# Reading an Interface Mutation by Mutation: A Nanobody Against RsfS

## The starting design and how it sits

The target is the bacterial ribosomal silencing factor RsfS, a protein that hinders the joining of the two ribosomal subunits. The binder is a nanobody. Residues are numbered sequentially along each chain shown, not by an antibody numbering scheme.

Target sequence: MERASADPRSPFATPFQLAQRAAALSSDKKSADIVILDLRELSSVTDFFVICSGRSDIQVRAICDHVTQELKAEGVVPLATEGVERGRWALLDFGDVVVHVFQEGVRRVFDLERLWLQAPRWTYESGSVIETAPV

Starting binder sequence: EVQLQASGGGLVQPGGSLRLSCAASGITVSDYIMSWYRQAPGKQREVVATIQPDGVAGYQDSVEGRFTISRDMAKNTVYLQMNSLKPEDTAVYFCNAIRLLGRRLDYWGQGTQVTVSS

Co-folded model of the target and the binder:
Amino acid sequence: MERASADPRSPFATPFQLAQRAAALSSDKKSADIVILDLRELSSVTDFFVICSGRSDIQVRAICDHVTQELKAEGVVPLATEGVERGRWALLDFGDVVVHVFQEGVRRVFDLERLWLQAPRWTYESGSVIETAPV
Amino acid sequence: EVQLQASGGGLVQPGGSLRLSCAASGITVSDYIMSWYRQAPGKQREVVATIQPDGVAGYQDSVEGRFTISRDMAKNTVYLQMNSLKPEDTAVYFCNAIRLLGRRLDYWGQGTQVTVSS
């Protein structure tokens, strides 16, 4: 069962729906290897990570700007952002969902997904999320 | 107070080796993603190598095969063994500790200069 959104004004019924929307928005700017991690049983500070890649610092910034602008138009603004201008590892904190946008090489160095190998996860492909088995 | 004390930099010829050390206090290195970054003049600071809490290392493509990150848990110290050094490795090298707690919580050490020239 998905947790309800902590923001009572959010247009998203669940944090997972927000995560799916963020994944779709990142895909609009051609982000790669989009993964959603379910942290609800593993972290007390957020419900989901959305992790994706851009090929350059310019694309990372474009992805972040698009996600932020479109979610703002839908009534959701980030609590904090980090690293957007540098475009190496950007973090968009929406509370229940944290979006990580990496430059491809930086993503491989950090391998952030490895920290939560047991987390349920989905990949985003062509408008759909596809669940993959946790390890 | 968290302190990351980086050392071991110096002047070395191309093809040479150096070992950088990052002695940590106020944290346990196995609780953090420990990283080495470098910053060449006029460039952005860039991540070079990471070692995760479980001990798995990651490397930037340009240094993979030449650099090795490791930890000594008894000394609470992280190392960067740098072999086959090239002039493009010239930079100030920084040790970093990251913990994700909803936000990125970073601690940085002071830099140590590595200069590779003939």
């Amino acid at each position: 069962m998905e947790r309800a959104s902590a923001d009572p004004r959010s247009p998203f019924a669940t944090p997972f729906q927000l995560a799916q929307r963020a994944a779709a928005l990142s895909s609009d700017k051609k982000s790669a290897d989009i993964v959603i991690l379910d942290l609800r049983e593993l972290s007390s500070v957020t419900d989901f990570f959305v992790i994706c890649s851009g090929r350059s610092d310019i694309q990372v910034r474009a992805i972040c700007d698009h996600v932020t602008q479109e979610l703002k138009a839908e009534g959701v603004v980030p609590l904090a952002t980090e690293g957007v201008e540098r475009g190496r590892w950007a973090l968009l904190d929406f509370g229940d969902v944290v979006v990580h946008v990496f430059q491809e090489g930086v993503r491989r160095v950090f391998d952030l997904e490895r920290l939560w190998l047991q987390a349920p996860r989905w990949t985003y492909e062509s408008g759909s999320v596809i669940e993959t088995a946790p390890v | 107070e968290v302190q990351l004390q980086a050392s071991g930099g110096g002047l070395v010829q191309p093809g040479g080796s150096l070992r950088l050390s990052c002695a940590a206090s106020g944290i346990t290195v196995s609780d953090y993603i420990m990283s080495w970054y470098r910053q060449a003049p006029g460039k952005q600071r860039e991540v070079v190598a990471t070692i995760q809490p479980d001990g798995v290392a990651g490397y930037q493509d340009s240094v993979e095969g030449r650099f090795t990150i490791s930890r000594d848990m008894a000394k609470n110290t992280v190392y960067l063994q740098m072999n086959s050094l090239k002039p493009e490795d010239t930079a100030v090298y920084f040790c970093n500790a990251i913990r994700l707690l909803g936000r990125r919580l970073d601690y940085w050490g002071q830099g140590t200069q590595v200069t590779v020239s003939s």

In the modelled complex, the nanobody covered a surface that is part greasy and part charged. I33 in CDR1 and the framework residue V47 lay against the target's F110, with I33 also touching L115 and V47 touching V109. In CDR2, the side chains of T50 and Q52 hydrogen-bonded to the target's backbone around V109, F110 and D111, while D54 formed a salt bridge with the target's R114. Framework residue D61 paired with the target's R108. CDR3 reached the strands: I98 and L100 met W89, and the arginines R103 and R104 lay near E82 and W89.

Each variant below was built on the baseline, meaning the best design so far, and replaced it only if predicted to bind better. The structures and the binding outcomes are all computed; plausible as they may be, none has been measured.

## I33->R

The first variant changed one CDR1 residue, I33->R. In this mutant, target binding was predicted to be greatly diminished. In the baseline, I33 rested on F110 and L115 of the target, a greasy patch. With arginine there, the model no longer settled on a placement, so no new contacts can be described. A likely reason is that a long, charged side chain suits a hydrophobic patch poorly. The baseline kept I33.

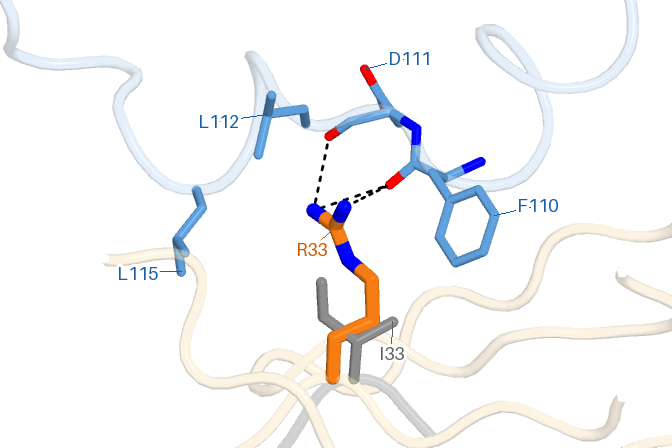
I33->R near target residues F110, D111, L112 and L115, with the old side chain in gray, the new one in orange and the target's residues in blue. In every panel, a dashed line is a polar contact in that particular model; the discussion ignores those that don't recur across predictions.

## L101->H

This variant changed L101->H in CDR3. The mutation was expected to weaken binding severely. L101 had only grazed the target's V45, yet with histidine the binder could not be placed reliably. So small a contact does not explain so large a loss. Leucine may have mattered to the shape of the loop itself, but the contacts cannot show that. L101 stayed in the baseline.

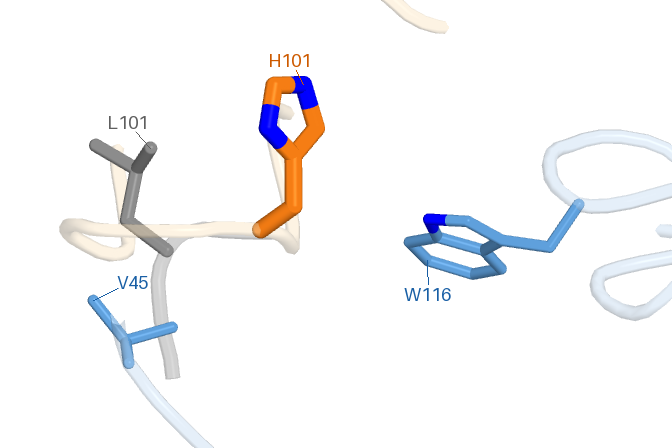
L101->H laid onto the earlier design's pose, near target residues V45 and W116.

## T50->D + G58->A + L101->N

Two CDR2 mutations and one in CDR3 were combined here. My guess, from the prediction, is that the trio weakens binding badly. T50 had hydrogen-bonded through its side chain to the backbone of the target's V109 and had lain against V109 and F110. G58 and L101 had made only marginal contacts, with V109 and V45. No dependable pose emerged for the variant. Placing a negative charge against V109 and F110 may have hurt, but the three changes came together and the blame cannot be divided. The baseline was unchanged.

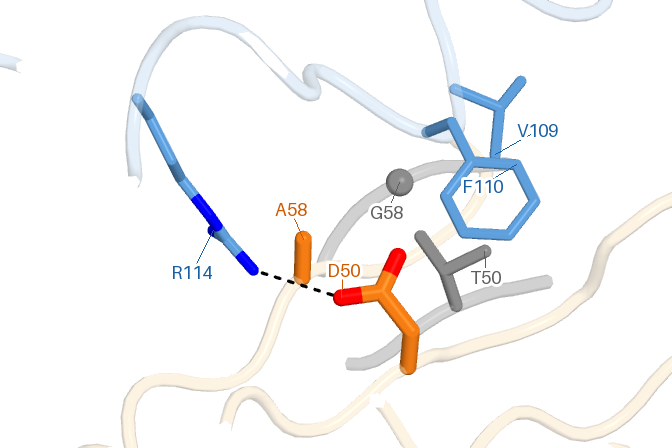
T50->D and G58->A near target residues V109, F110 and R114.

## V56->Y

The next variant made a single CDR2 change, V56->Y. Summary for V56->Y: a predicted improvement. V56 had touched only the target's R114. Y56 kept that contact and added one with D111. The likely reason is size and polarity: tyrosine offers a broad aromatic face as well as a hydroxyl group, useful beside charged neighbors. Y56 was carried forward into the baseline.

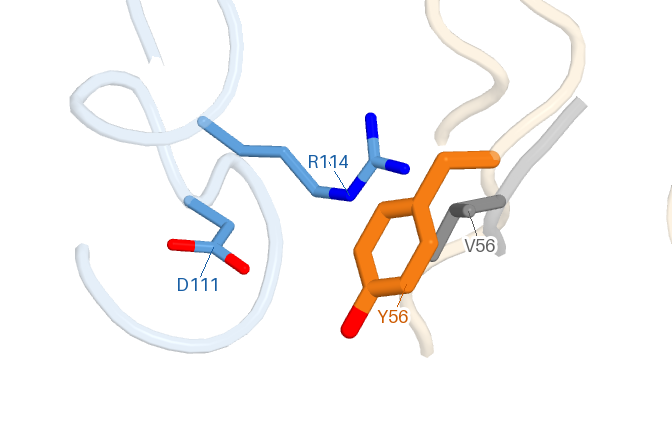
V56->Y near target residues D111 and R114.

## R104->H

Here the CDR3 residue R104 was changed to histidine, R104->H. Against the target, the mutation made for a worse binder, by prediction. R104 had been well anchored in the baseline: its side chain formed a salt bridge with the target's E82, hydrogen-bonded to the backbone of W89 and lay on the W89 ring, while its own backbone also hydrogen-bonded to E82. H104 held no steady contact with the target, and I33 lost its touch on L115. Histidine is shorter and carries a weaker positive charge, which probably left E82 without its partner. R104 was retained.

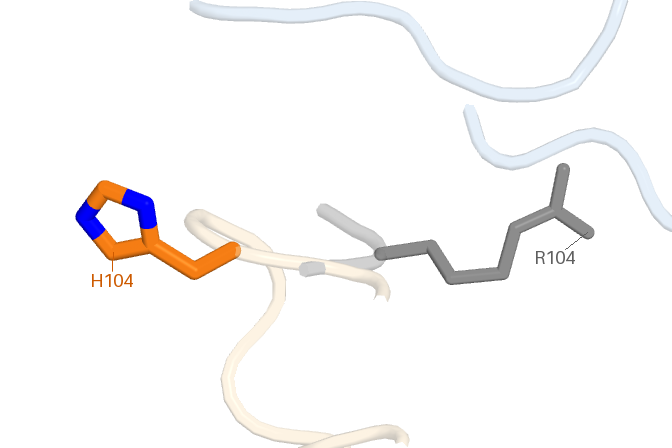
R104->H, with the old binder laid onto the new pose; no target residue is close enough to be drawn.

## S35->R

This variant replaced a small CDR1 residue, S35->R. Introduced into the binder, the mutation gave a predicted affinity that was heavily compromised. S35 had just brushed the target's F110. Once arginine took its place, no trustworthy pose was found. The probable difficulty is bulk and charge: a much larger, charged side chain had to fit where a small one had sat close to an aromatic ring. The baseline kept S35.

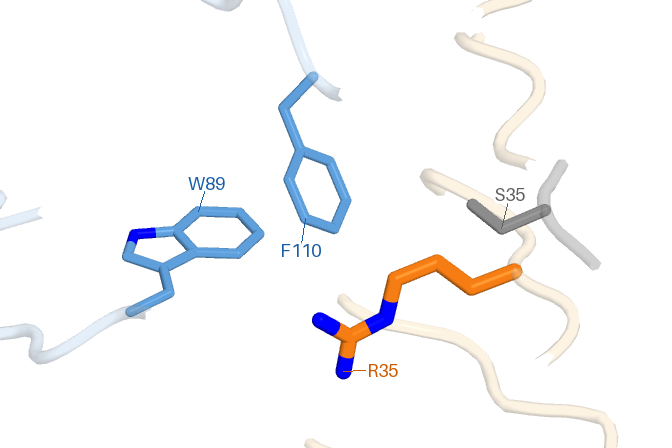
S35->R near target residues W89 and F110.

## L100->I + G102->R + R103->L

Three CDR3 positions changed together. In this triple mutant, target binding was predicted to be enhanced. I100 kept the contacts L100 had made with the target's W89 and L112, and added F49 and W116. G102 had merely skimmed its surroundings; R102 formed a salt bridge with D93, hydrogen-bonded through its side chain to the backbone of V45, and lay along V45, T46, D93, G95 and V98. L103 rested on E82, L91 and D93, where R103 had made slight contact. R104 gained L91, while I98 lost W89. The new charge pairing with D93 is an attractive explanation, but this variant alone cannot separate the three mutations. All three entered the baseline.

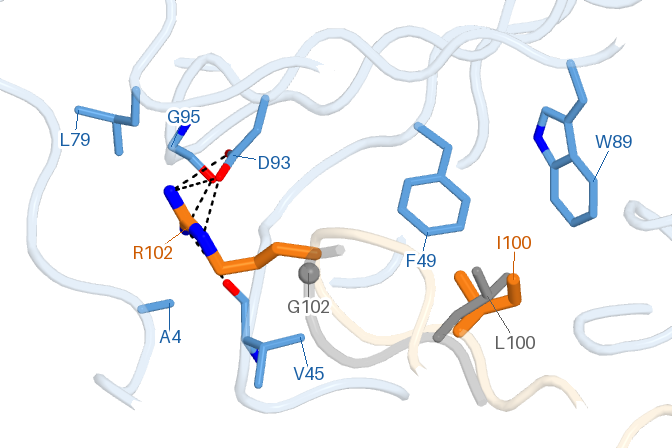
L100->I and G102->R near target residues A4, V45, F49, L79, W89, D93 and G95.

## R102->T

One of those positions was then changed on its own, R102->T. The mutation was expected to weaken binding. T102 only grazed V45, and the salt bridge with the target's D93 disappeared along with the rest of the arginine's contacts. The neighbors shifted too: I98 regained W89 and L103 gained F49 and L112, but I100 let go of F49, W89 and L112. Threonine is short and uncharged, so it probably could not replace what arginine did beside D93. This isolates position 102 and suggests that R102 was helping the baseline, which kept it.

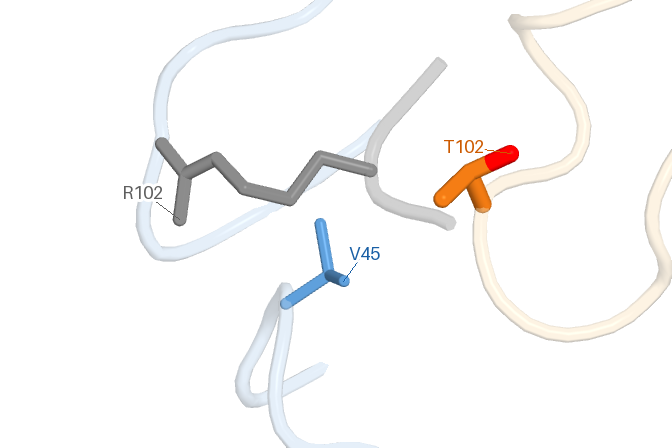
R102->T, with the old binder laid onto the new pose, near target residue V45.

## Q52->F + G58->R + L103->A

This variant joined two CDR2 mutations to one in CDR3. My guess, again from the prediction, is that the combination weakens binding severely. Q52 had hydrogen-bonded through its side chain to the backbone of the target's F110 and D111, and had touched L115. G58 had barely met V109, and L103 had lain on E82, L91 and D93. The variant gave no reliable pose. Phenylalanine cannot make the side-chain hydrogen bonds of glutamine, and alanine is much smaller than leucine; either may have contributed, as may R58. The baseline stood.

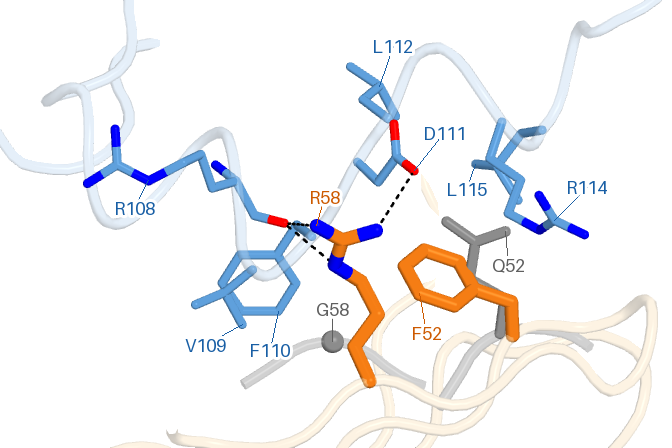
Q52->F and G58->R near target residues R108, V109, F110, D111, L112, R114 and L115.

## I98->L

A single CDR3 change followed, I98->L. Summary for I98->L: an improvement, as predicted. In the baseline of the time, I98 touched the target's F110 only. L98 kept F110 and also reached W89, though I100 gave up W116. Leucine and isoleucine are equally greasy and the same size, so the gain probably came from the different branching of the side chain, which let it meet both aromatic rings. L98 joined the baseline.

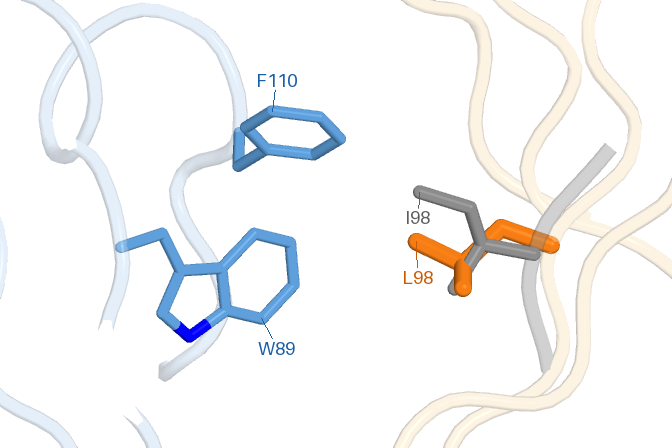
I98->L near target residues W89 and F110.

## S35->H + D54->G + Y56->F

One CDR1 mutation and two in CDR2 were tested together. Against the target, they made for a far worse predicted binder. H35 gained contact with F110, but G54 lost the salt bridge that D54 had made with the target's R114. F56 still lay on D111 and R114, without tyrosine's hydrogen bond to D111. I33 also lost F110, and T50 lost its hydrogen bond to the backbone of V109. The larger H35 may have disturbed its surroundings, but no single mutation can be held responsible. None was carried forward.

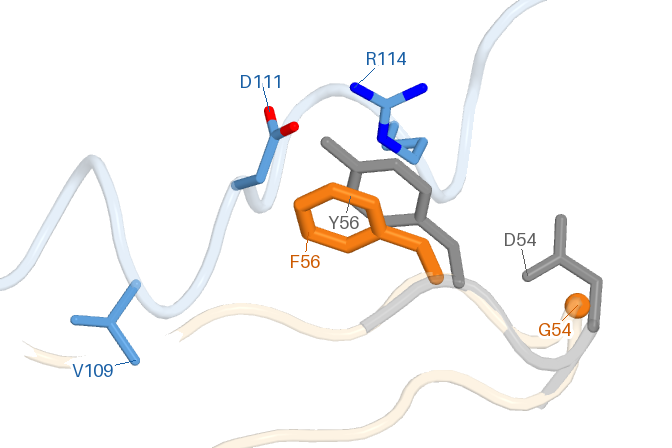
D54->G and Y56->F near target residues V109, D111 and R114.

## Q52->Y + R102->E + R104->K

This variant changed one CDR2 and two CDR3 residues. Introduced into the binder, the set gave a predicted affinity that was severely compromised. Y52 kept the hydrogen bonds to the backbone of F110 and D111 and even added contact with F110. E102, however, held nothing steadily, and K104 only skimmed A80 and E82, losing the salt bridge with E82 and the contacts with W89. A glutamate near the target's D93 sets like charges against each other, a probable part of the loss. The shares of the three mutations remain unknown, and the baseline did not change.

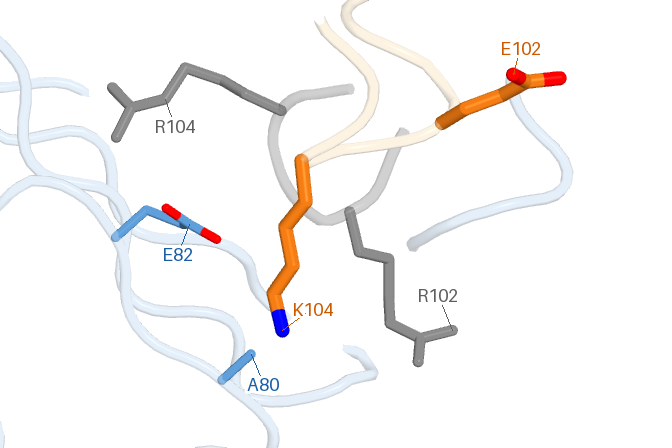
R102->E and R104->K, with the old binder laid onto the new pose, near target residues A80 and E82.

## S35->N + L101->Y + L103->I

A CDR1 mutation was paired here with two in CDR3. In this mutant, target binding was predicted to be diminished. N35 and Y101 made firmer contact than their predecessors, with F110 and V45 respectively. I103 kept E82 but lost D93. Elsewhere, I33 came away from F110, and the hydrogen bonds from T50 to the backbone of V109 and from Y56 to D111 were lost. The new contacts may have come at the expense of established ones, though the mutations cannot be told apart. The baseline stayed as it was.

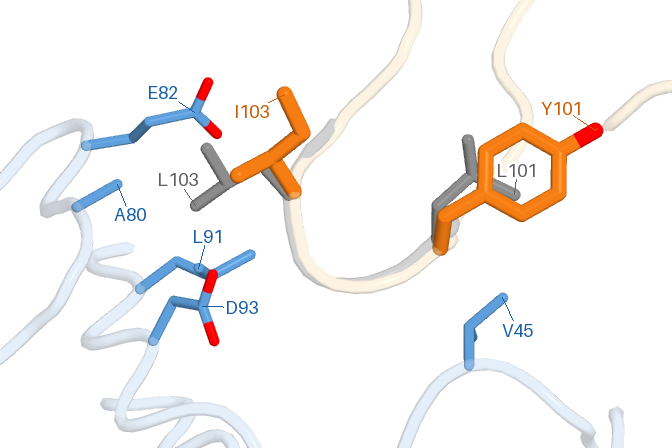
L101->Y and L103->I near target residues V45, A80, E82, L91 and D93.

## R102->L

Position 102 was again changed alone, R102->L. The mutation was expected to weaken binding. L102 only brushed V45, giving up the salt bridge with D93 and the hydrogen bond to the backbone of V45. Q52 gained R114, but Q44 lost R88, Y56 lost its hydrogen bond to D111, and L98 lost F110. Leucine is greasy yet uncharged, so hydrophobicity alone probably cannot stand in for arginine beside D93. R102 remained.

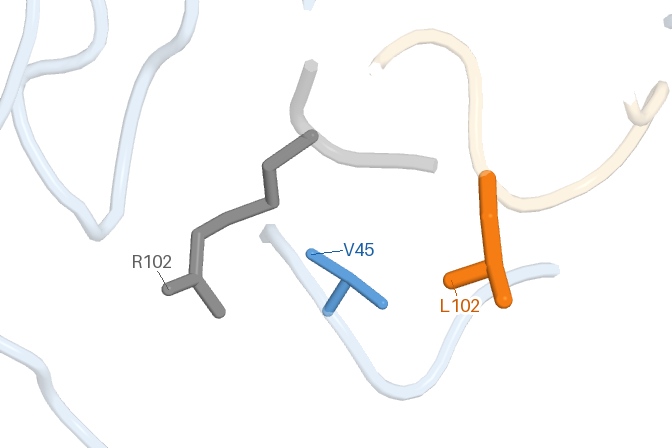
R102->L, with the old binder laid onto the new pose, near target residue V45.

## D54->Y

This variant changed one CDR2 residue, D54->Y. My guess, following the prediction, is that it leaves binding about unchanged. Y54 found no steady contact, so the salt bridge with the target's R114 was lost, and Q44 also released R88. The contacts alone would have suggested a loss. Perhaps the salt bridge contributed little, since Y56 still touched R114. With no predicted gain, the baseline kept D54.

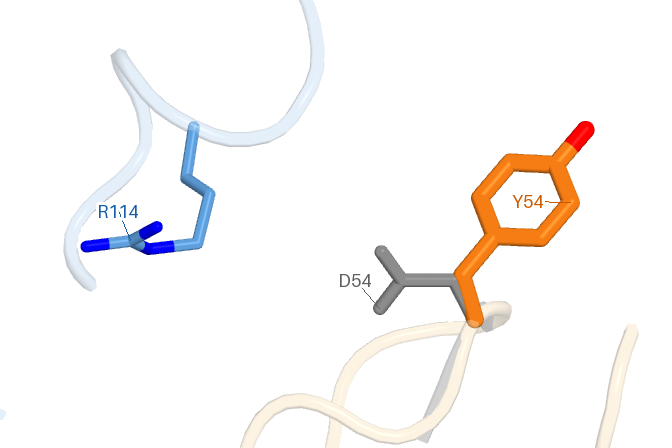
D54->Y near target residue R114.

## The final design

The best design was the starting nanobody with V56->Y, L100->I, G102->R, R103->L and I98->L. It was predicted to bind far better than the start.

Final binder sequence: EVQLQASGGGLVQPGGSLRLSCAASGITVSDYIMSWYRQAPGKQREVVATIQPDGYAGYQDSVEGRFTISRDMAKNTVYLQMNSLKPEDTAVYFCNALRILRLRLDYWGQGTQVTVSS

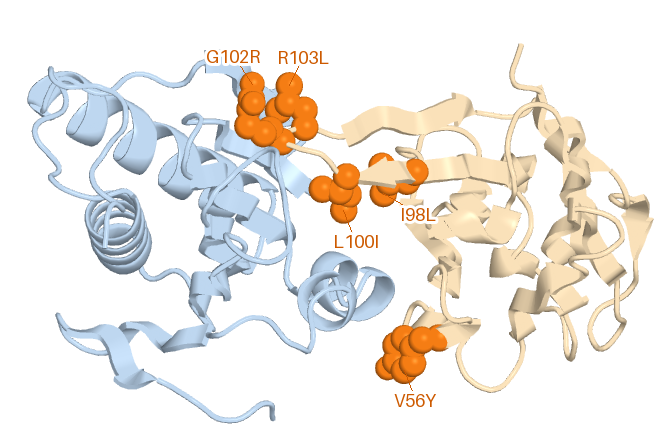
The whole final complex, with the target in pale blue, the binder in pale orange, and the side chains that differ from the start as orange spheres.

## What this target wants from a binder

Around the target's F110, L115 and W89, the predictions favor greasy side chains of fitting shape. Position 33 suits isoleucine and did not tolerate arginine; position 98 favors leucine over isoleucine. Isoleucine at 100 and leucine at 103 belong to the best design, but they arrived together with R102, so their own value is unproven.

The charged spots call for matching partners. Position 102 is the clearest case: arginine, facing D93 and V45, was favored over threonine and leucine in single changes, and glutamate appeared only in a much poorer combination. At 104, arginine suits E82 and W89; histidine was worse alone, and lysine fared badly in company. Not every salt bridge carries equal weight, however, since losing the one from D54 to R114 made little predicted difference.

Tyrosine at 56 is favored over valine beside D111 and R114. Whether its hydroxyl group is essential is unsettled, because phenylalanine was tried only alongside other changes. T50 and Q52 hydrogen-bond to the target's backbone and look worth keeping, though they too were changed only in combinations.

Finally, the predictions favor caution at quiet positions. Serine at 35 is best left small: arginine alone was very damaging, and the variants containing histidine or asparagine also lost ground. Leucine at 101 touches little, yet histidine there was costly for reasons the contacts do not reveal. A residue with few contacts is not necessarily free to change.